Engineer: The target is the longin domain of vesicle-associated membrane protein 7A from Dictyostelium discoideum, at a site where helices, strands and loops meet.

Target sequence: ILYACVSYKGVCLVEHKIANGNFIDLARRLITKIPPTSKKIYTSENHNFHYISENDLAFLCLCHEKLGVQIPSEFLSDIRQQFIRSYGQSFSQNSPTATYDPFIRVL

Starting minibinder, 67 residues: SSVQSYISSLRVMMRFLPRGTSAQVQFVIDQIRRAIKNTSDRRALRTLKRLARQLERVLKKLRRAAA

A model of the two together, with the target as the first chain:
């Protein structure tokens, strides 16, 4: 997994990346456009962008296409479950920048 | 460091790879081997080699299950 993030109403709450690059920049732009409820895979140049969202809480990851669909899907479901367990409904798009940094260990 | 970020990501992936395919696990092993060639930190090298050995055991198990 090259990049992962959790966002709320288009604002990144926490992210983990391996390196900078064009795909990371695209992932960050996609986050701002994720519908309140969705499940999608966007493919570009041998990479897949996987995301799920519900009630404006979105989970996105960027993977090489050789990792397939199943592993990234299981990862997103797992991190969603963990995030909700850790923070419930007490998260905000206006939280201080480092508020969710303990969650990086999951991503 | 970027290698530590990569190792962190690999540790997360270790939970999901056993349920994947042998092709997926082989792909990750190949990526770890590339990282080993590009890493000079002795502690990171030991960690990467250990993770690669763990995945090679997973790969062996997946291939036996498919046989």
């Amino acid at each position: 997994i090259l990049y992962a993030c959790v966002s709320y109403k288009g604002v990144c709450l926490v992210e983990h990346k391996i390196a900078n690059g064009n795909f990371i920049d695209l992932a960050r732009r996609l986050i701002t456009k994720i519908p309140p409820t969705s499940k999608k895979i966007y493919t570009s140049e041998n990479h897949n962008f996987h995301y799920i969202s519900e009630n404006d809480l979105a989970f996105l990851c960027l993977c090489h296409e050789k990792l397939g669909v199943q592993i990234p899907s299981e990862f997103l479901s797992d991190i969603r479950q963990q995030f909700i367990r850790s923070y419930g409904q007490s998260f905000s798009q206006n939280s201080p920048t480092a508020t969710y940094d303990p969650f990086i260990r999951v991503l | 460091s970027s290698v530590q970020s990569y190792i962190s990501s690999l540790r997360v992936m270790m939970r999901f790879l056993p349920r994947g395919t042998s092709a997926q696990v082989q792909f990750v092993i190949d990526q770890i081997r590339r990282a080993i060639k590009n890493t000079s930190d002795r502690r990171a090298l030991r960690t990467l080699k250990r993770l690669a050995r763990q995945l090679e055991r997973v790969l062996k198990k997946l291939r036996r299950a498919a046989a």

Analyst: The site combines hydrophobic target residues, including I1, I18, L67, I71 and F75, with the acidic E74 and D78. The binder meets it with the first two of its three helices. All structures and binding effects discussed here are computed, not measured.

Engineer: For the first round, evaluate the effect of Y6L, S9I and L59A on affinity.

Analyst: Predicted affinity increases, making this the current lead. On helix 1, S9I trades a hydrogen bond to the backbone of target I1 for packing against target I1 and F75. Positions 6 and 9 both still touch target I18, and binder S5 gains a hydrogen bond to target H16. Position 59 makes no steady contact. Better hydrophobic burial is plausible, though no mutation is isolated.

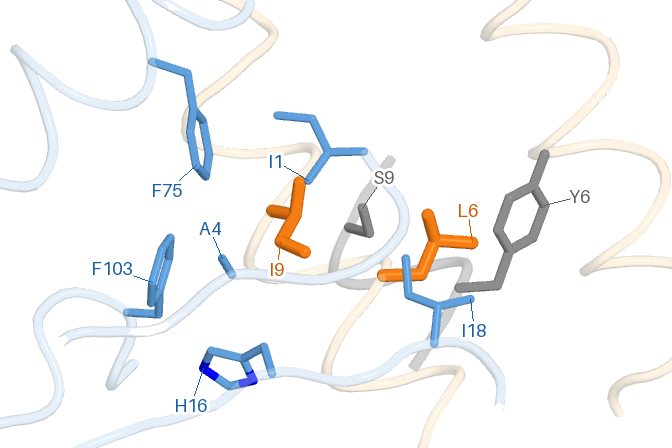
S9I and Y6L, with old side chains in gray, new ones in orange, and target residues including I1, I18 and F75 in blue. Here and below, any dashes link polar atoms that lie close in one sampled model; the description keeps to bonds found in a majority of the models.

Engineer: Do V12W, F16H and R43Y make it a weaker binder?

Analyst: Yes, far weaker in the prediction, with no reliable bound pose. Binder V12 sits against target F75, D78, I79 and F103, where tryptophan may not fit. Histidine also makes position 16 more polar beside target F75. Position 43 is outside the interface.

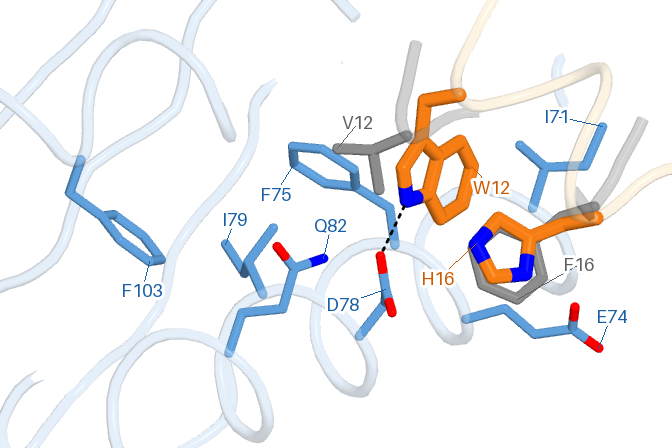
V12W and F16H beside target E74, F75, D78, I79 and F103.

Engineer: Is Q4K with I7Y harmful or helpful?

Analyst: Very harmful, the prediction suggests, leaving the binder's placement uncertain. Neither original helix 1 residue touches the target steadily, so the contacts don't explain it.

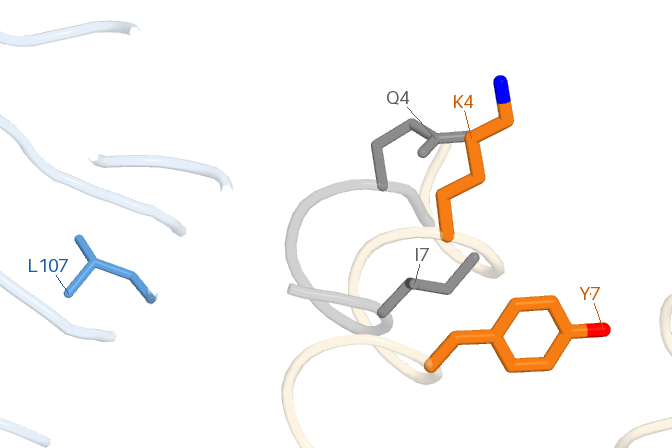
Q4K and I7Y with target L107.

Engineer: How does I9V with V28Y rank against the current lead?

Analyst: Far below it, with no convincing modelled complex. Valine may be too short to match binder I9's reach to target I1, I18 and F75. On helix 2, V28 only grazes target L67, and tyrosine might crowd its surroundings.

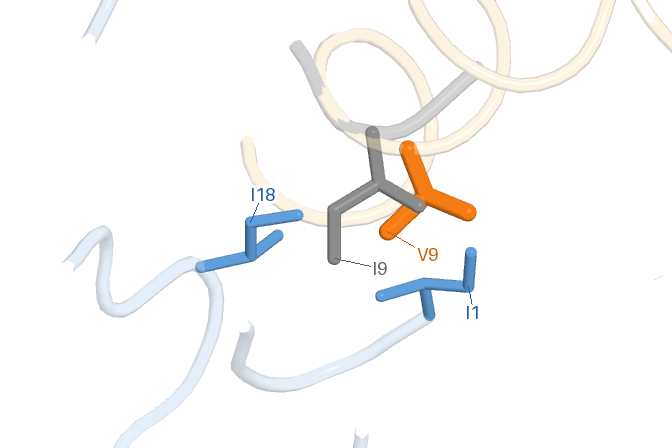
I9V with target I1 and I18, the old binder laid onto the new pose.

Engineer: Evaluate S8E, R15F and F16N together.

Analyst: Computed affinity drops sharply, and no clear pose emerges. R15F removes the charge that pairs with target D78, F16N removes a ring lying against target E74, F75 and D78, and S8E puts an acid where serine meets target F103. Any of these could contribute.

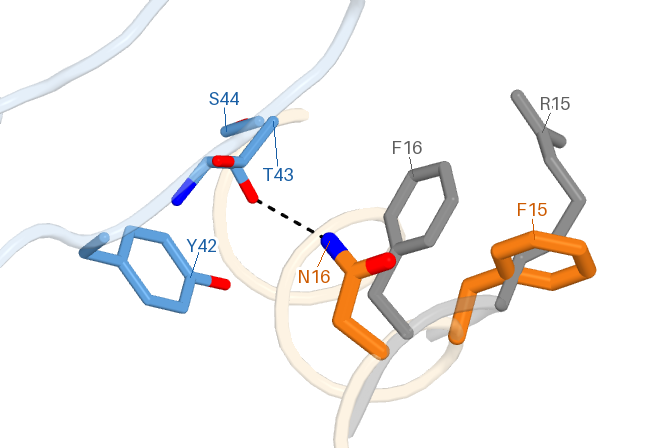
F16N and R15F with target Y42, T43 and S44, the old binder laid onto the new pose.

Engineer: Would S8N, I9N and Q26E weaken binding?

Analyst: Yes, predicted binding is much weaker, with no dependable geometry. Asparagine at position 9 probably suits the nonpolar target I1, I18 and F75 poorly, though S8N also alters the residue beside target F103. Binder Q26 has no lasting contact.

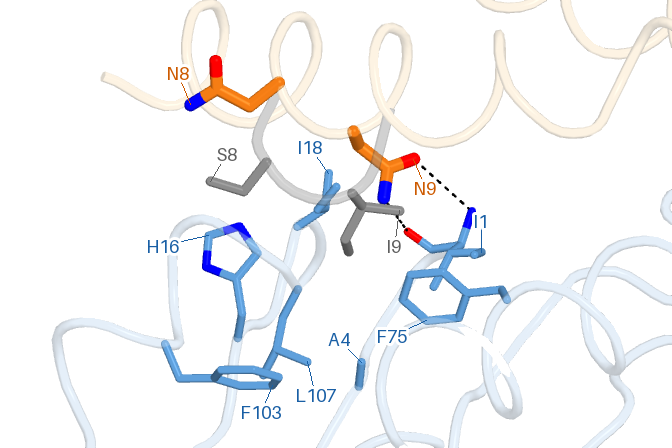
I9N and S8N near target I1, I18, F75 and F103.

Engineer: Do R11L and V12N help or harm?

Analyst: They are predicted to harm greatly, and the pose is unresolved. Binder R11 has no steady partner, so suspicion falls on V12N, which would bury a polar amide among target F75, I79 and F103.

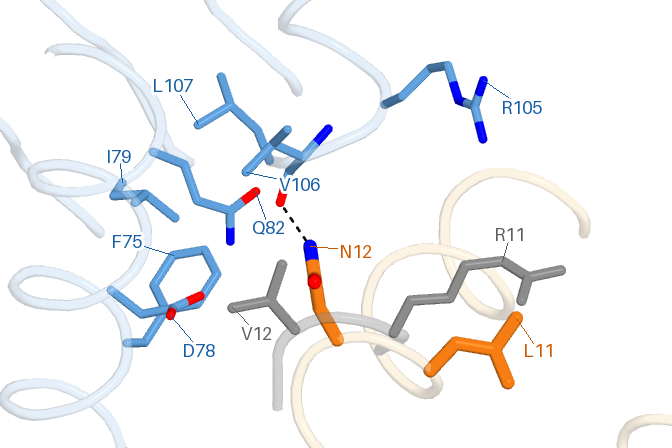
V12N and R11L with target F75, D78, I79 and V106.

Engineer: Where does a variant with I7Q, F27H and R43F rank?

Analyst: Far below the current lead, without a trustworthy predicted pose. Of the three original residues, only F27 on helix 2 contacts the target, at H64 and K66. Losing the hydrophobic I7 might disturb the binder's own packing, but this round cannot separate the effects.

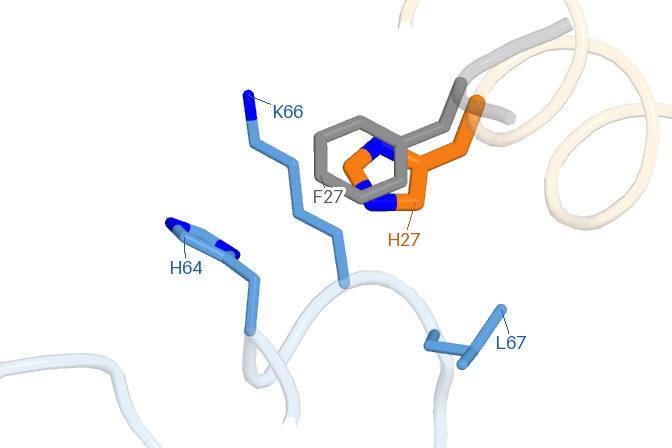
F27H beside target H64, K66 and L67.

Engineer: What do S8A and F16I do to affinity?

Analyst: Predicted affinity increases slightly, and both mutations join the current lead. Binder A8 keeps contact with target F103 and adds target H16 and L107. Binder I16 still meets target E74 and F75 but exchanges D78 for I71. That more hydrophobic partner, or alanine's preference for helices, may account for the small gain.

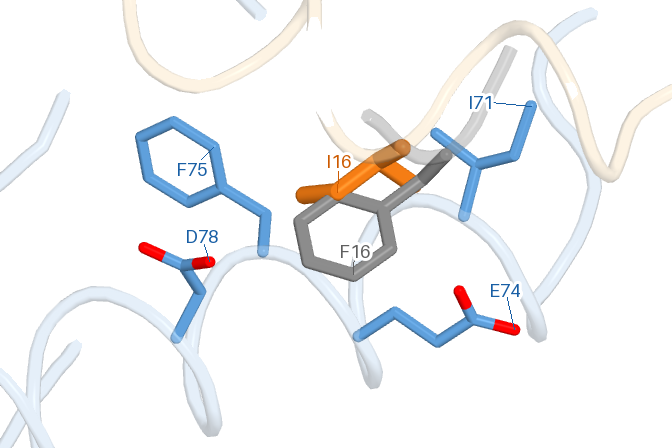
F16I beside target I71, E74, F75 and D78.

Engineer: Is the binder weaker with S2P, M13L and F27H?

Analyst: Not weaker; it is predicted to be stronger, and becomes the current lead. Binder P2 touches target I18 as serine did. L13 keeps target F75 but gives up I1 and I71, while binder L17 picks up target I71. H27 retains target H64 and K66 but loses L67. These contacts don't clearly explain the gain. F27H also appeared alongside I7Q and R43F, so that earlier loss probably depended on its companions or the background.

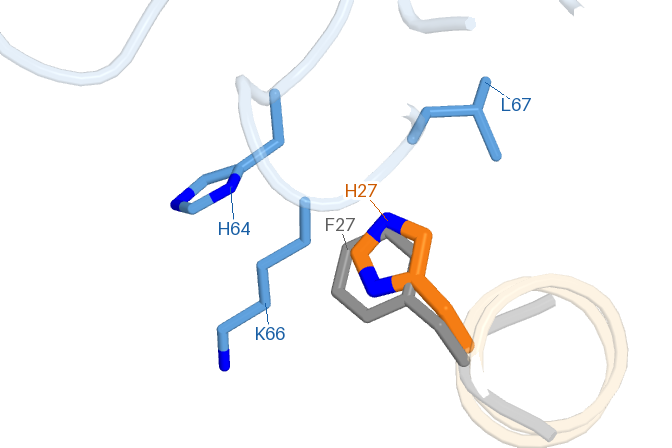
F27H with target H64, K66 and L67.

Engineer: Are L51F and K60R harmful or helpful?

Analyst: Neither, by the prediction, so the current lead stays. Both are conservative mutations on helix 3, with no steady target contact before or after.

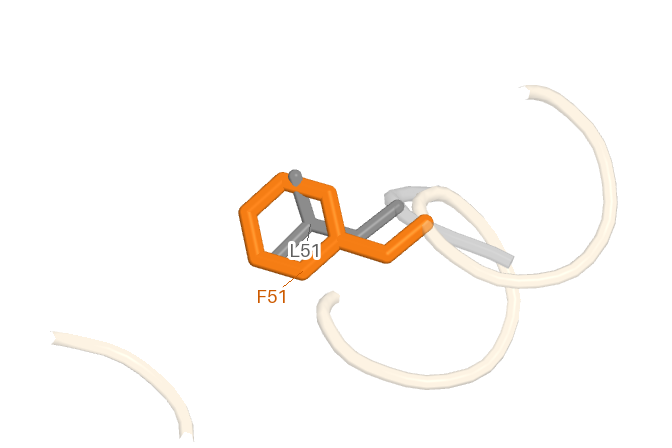
L51F, with no target residue close enough to be drawn.

Engineer: How should L6I with R11W be ranked?

Analyst: Far below the current lead, with no settled pose in the model. Binder L6 rests on target I18, and isoleucine branches closer to the backbone, which may spoil that fit or the helix. R11W adds a bulky ring at a position without a steady contact. Either could be responsible.

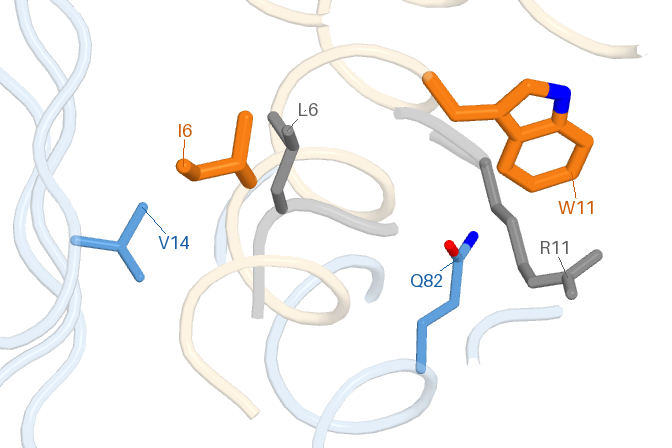
L6I and R11W with target V14 and Q82, the old binder laid onto the new pose.

Engineer: Evaluate the effect of R11Q, V12Y and R15H.

Analyst: Expected affinity decreases steeply, and the bound arrangement is uncertain. Tyrosine, like tryptophan, may overfill the space at binder position 12 beside target F75 and I79. Histidine, mostly uncharged, is unlikely to preserve R15's salt bridge to target D78. R11 has no regular contact to lose.

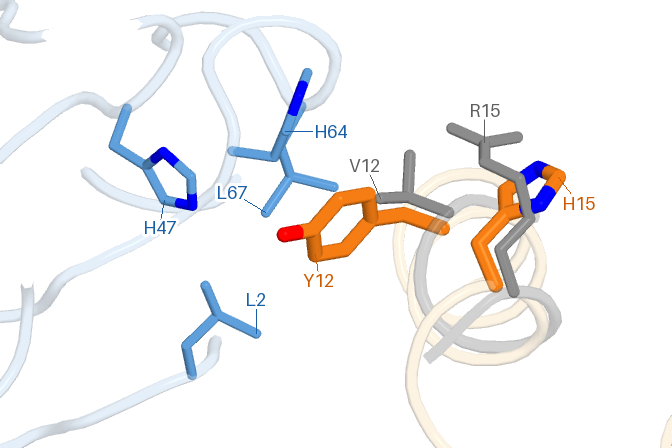
V12Y and R15H with target L2, H47, H64 and L67, the old binder laid onto the new pose.

Engineer: Do S5A, I16L and R34E make a weaker binder?

Analyst: Yes, weaker as modelled. Binder A5 touches target H16 and K17 but lacks the hydroxyl that hydrogen-bonded to H16. Binder L16 keeps target E74 and F75, yet both it and binder L17 lose target I71. Position 34 stays out of contact. New packing on target V106 and L67 apparently doesn't compensate.

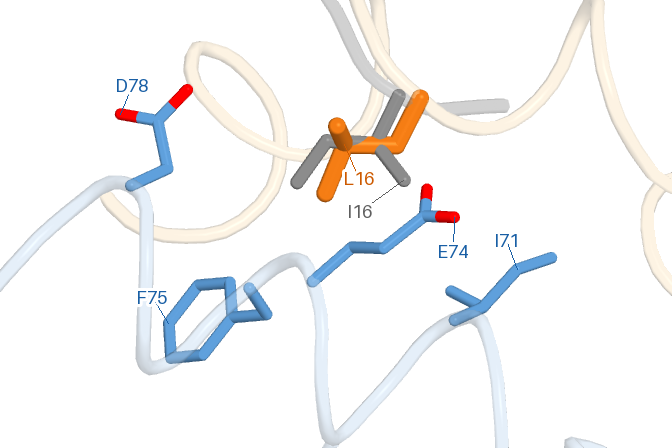
I16L beside target I71, E74, F75 and D78.

Engineer: Is S5Q with Q31R harmful or helpful?

Analyst: Strongly harmful in the prediction, which yields no credible pose. Glutamine may be too long to reproduce binder S5's hydrogen bond to target H16. On helix 2, Q31 just brushes target I1, L2 and I18, a nonpolar patch that may not accommodate arginine.

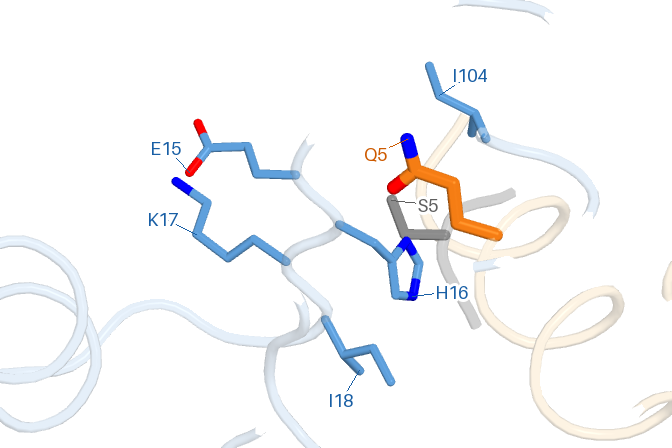
S5Q near target E15, H16, K17 and I18.

Engineer: Which design ranks best overall?

Analyst: The one carrying S2P, Y6L, S8A, S9I, M13L, F16I, F27H and L59A. Its predicted binding is far better than the start's, and its interface is modelled with confidence.

Its sequence: SPVQSLIAILRVLMRILPRGTSAQVQHVIDQIRRAIKNTSDRRALRTLKRLARQLERVAKKLRRAAA

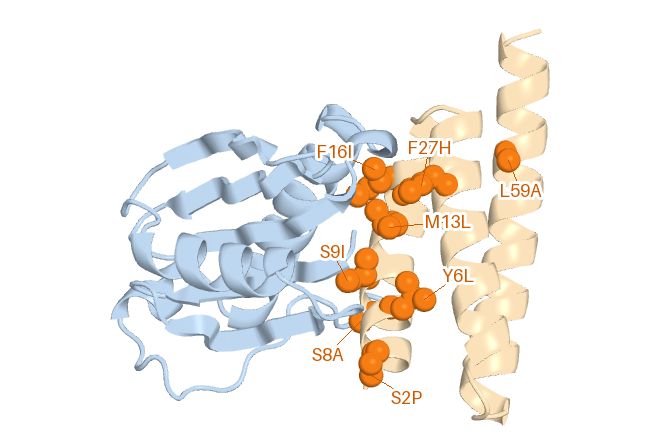
The final complex, with the target pale blue, the binder pale orange, and side chains that differ from the start as orange spheres.

Engineer: What does this target want from a binder?

Analyst: The predictions favor an aliphatic face on helix 1. Binder I9, V12, L13 and I16 surround target F75, binder I16 and L17 cover target I71, and binder P2 and L6 rest on target I18. Small residues suit the space by target H16, with serine at binder position 5 for a hydrogen bond and alanine at 8. Binder R15 and R19 supply positive charges for target D78 and E74. On helix 2, Q24 hydrogen-bonds to the backbone of target L67, and H27 lays a ring against target H64 and K66.

They disfavor variants with aromatic or polar residues at binder position 12, shorter or polar ones at 9, polar ones at 16, or replacements for S5 or R15. Variants altering I7 or R11 also fare badly, so a position without a contact isn't necessarily free to change. Because the mutations come in groups, each single-position preference remains an inference.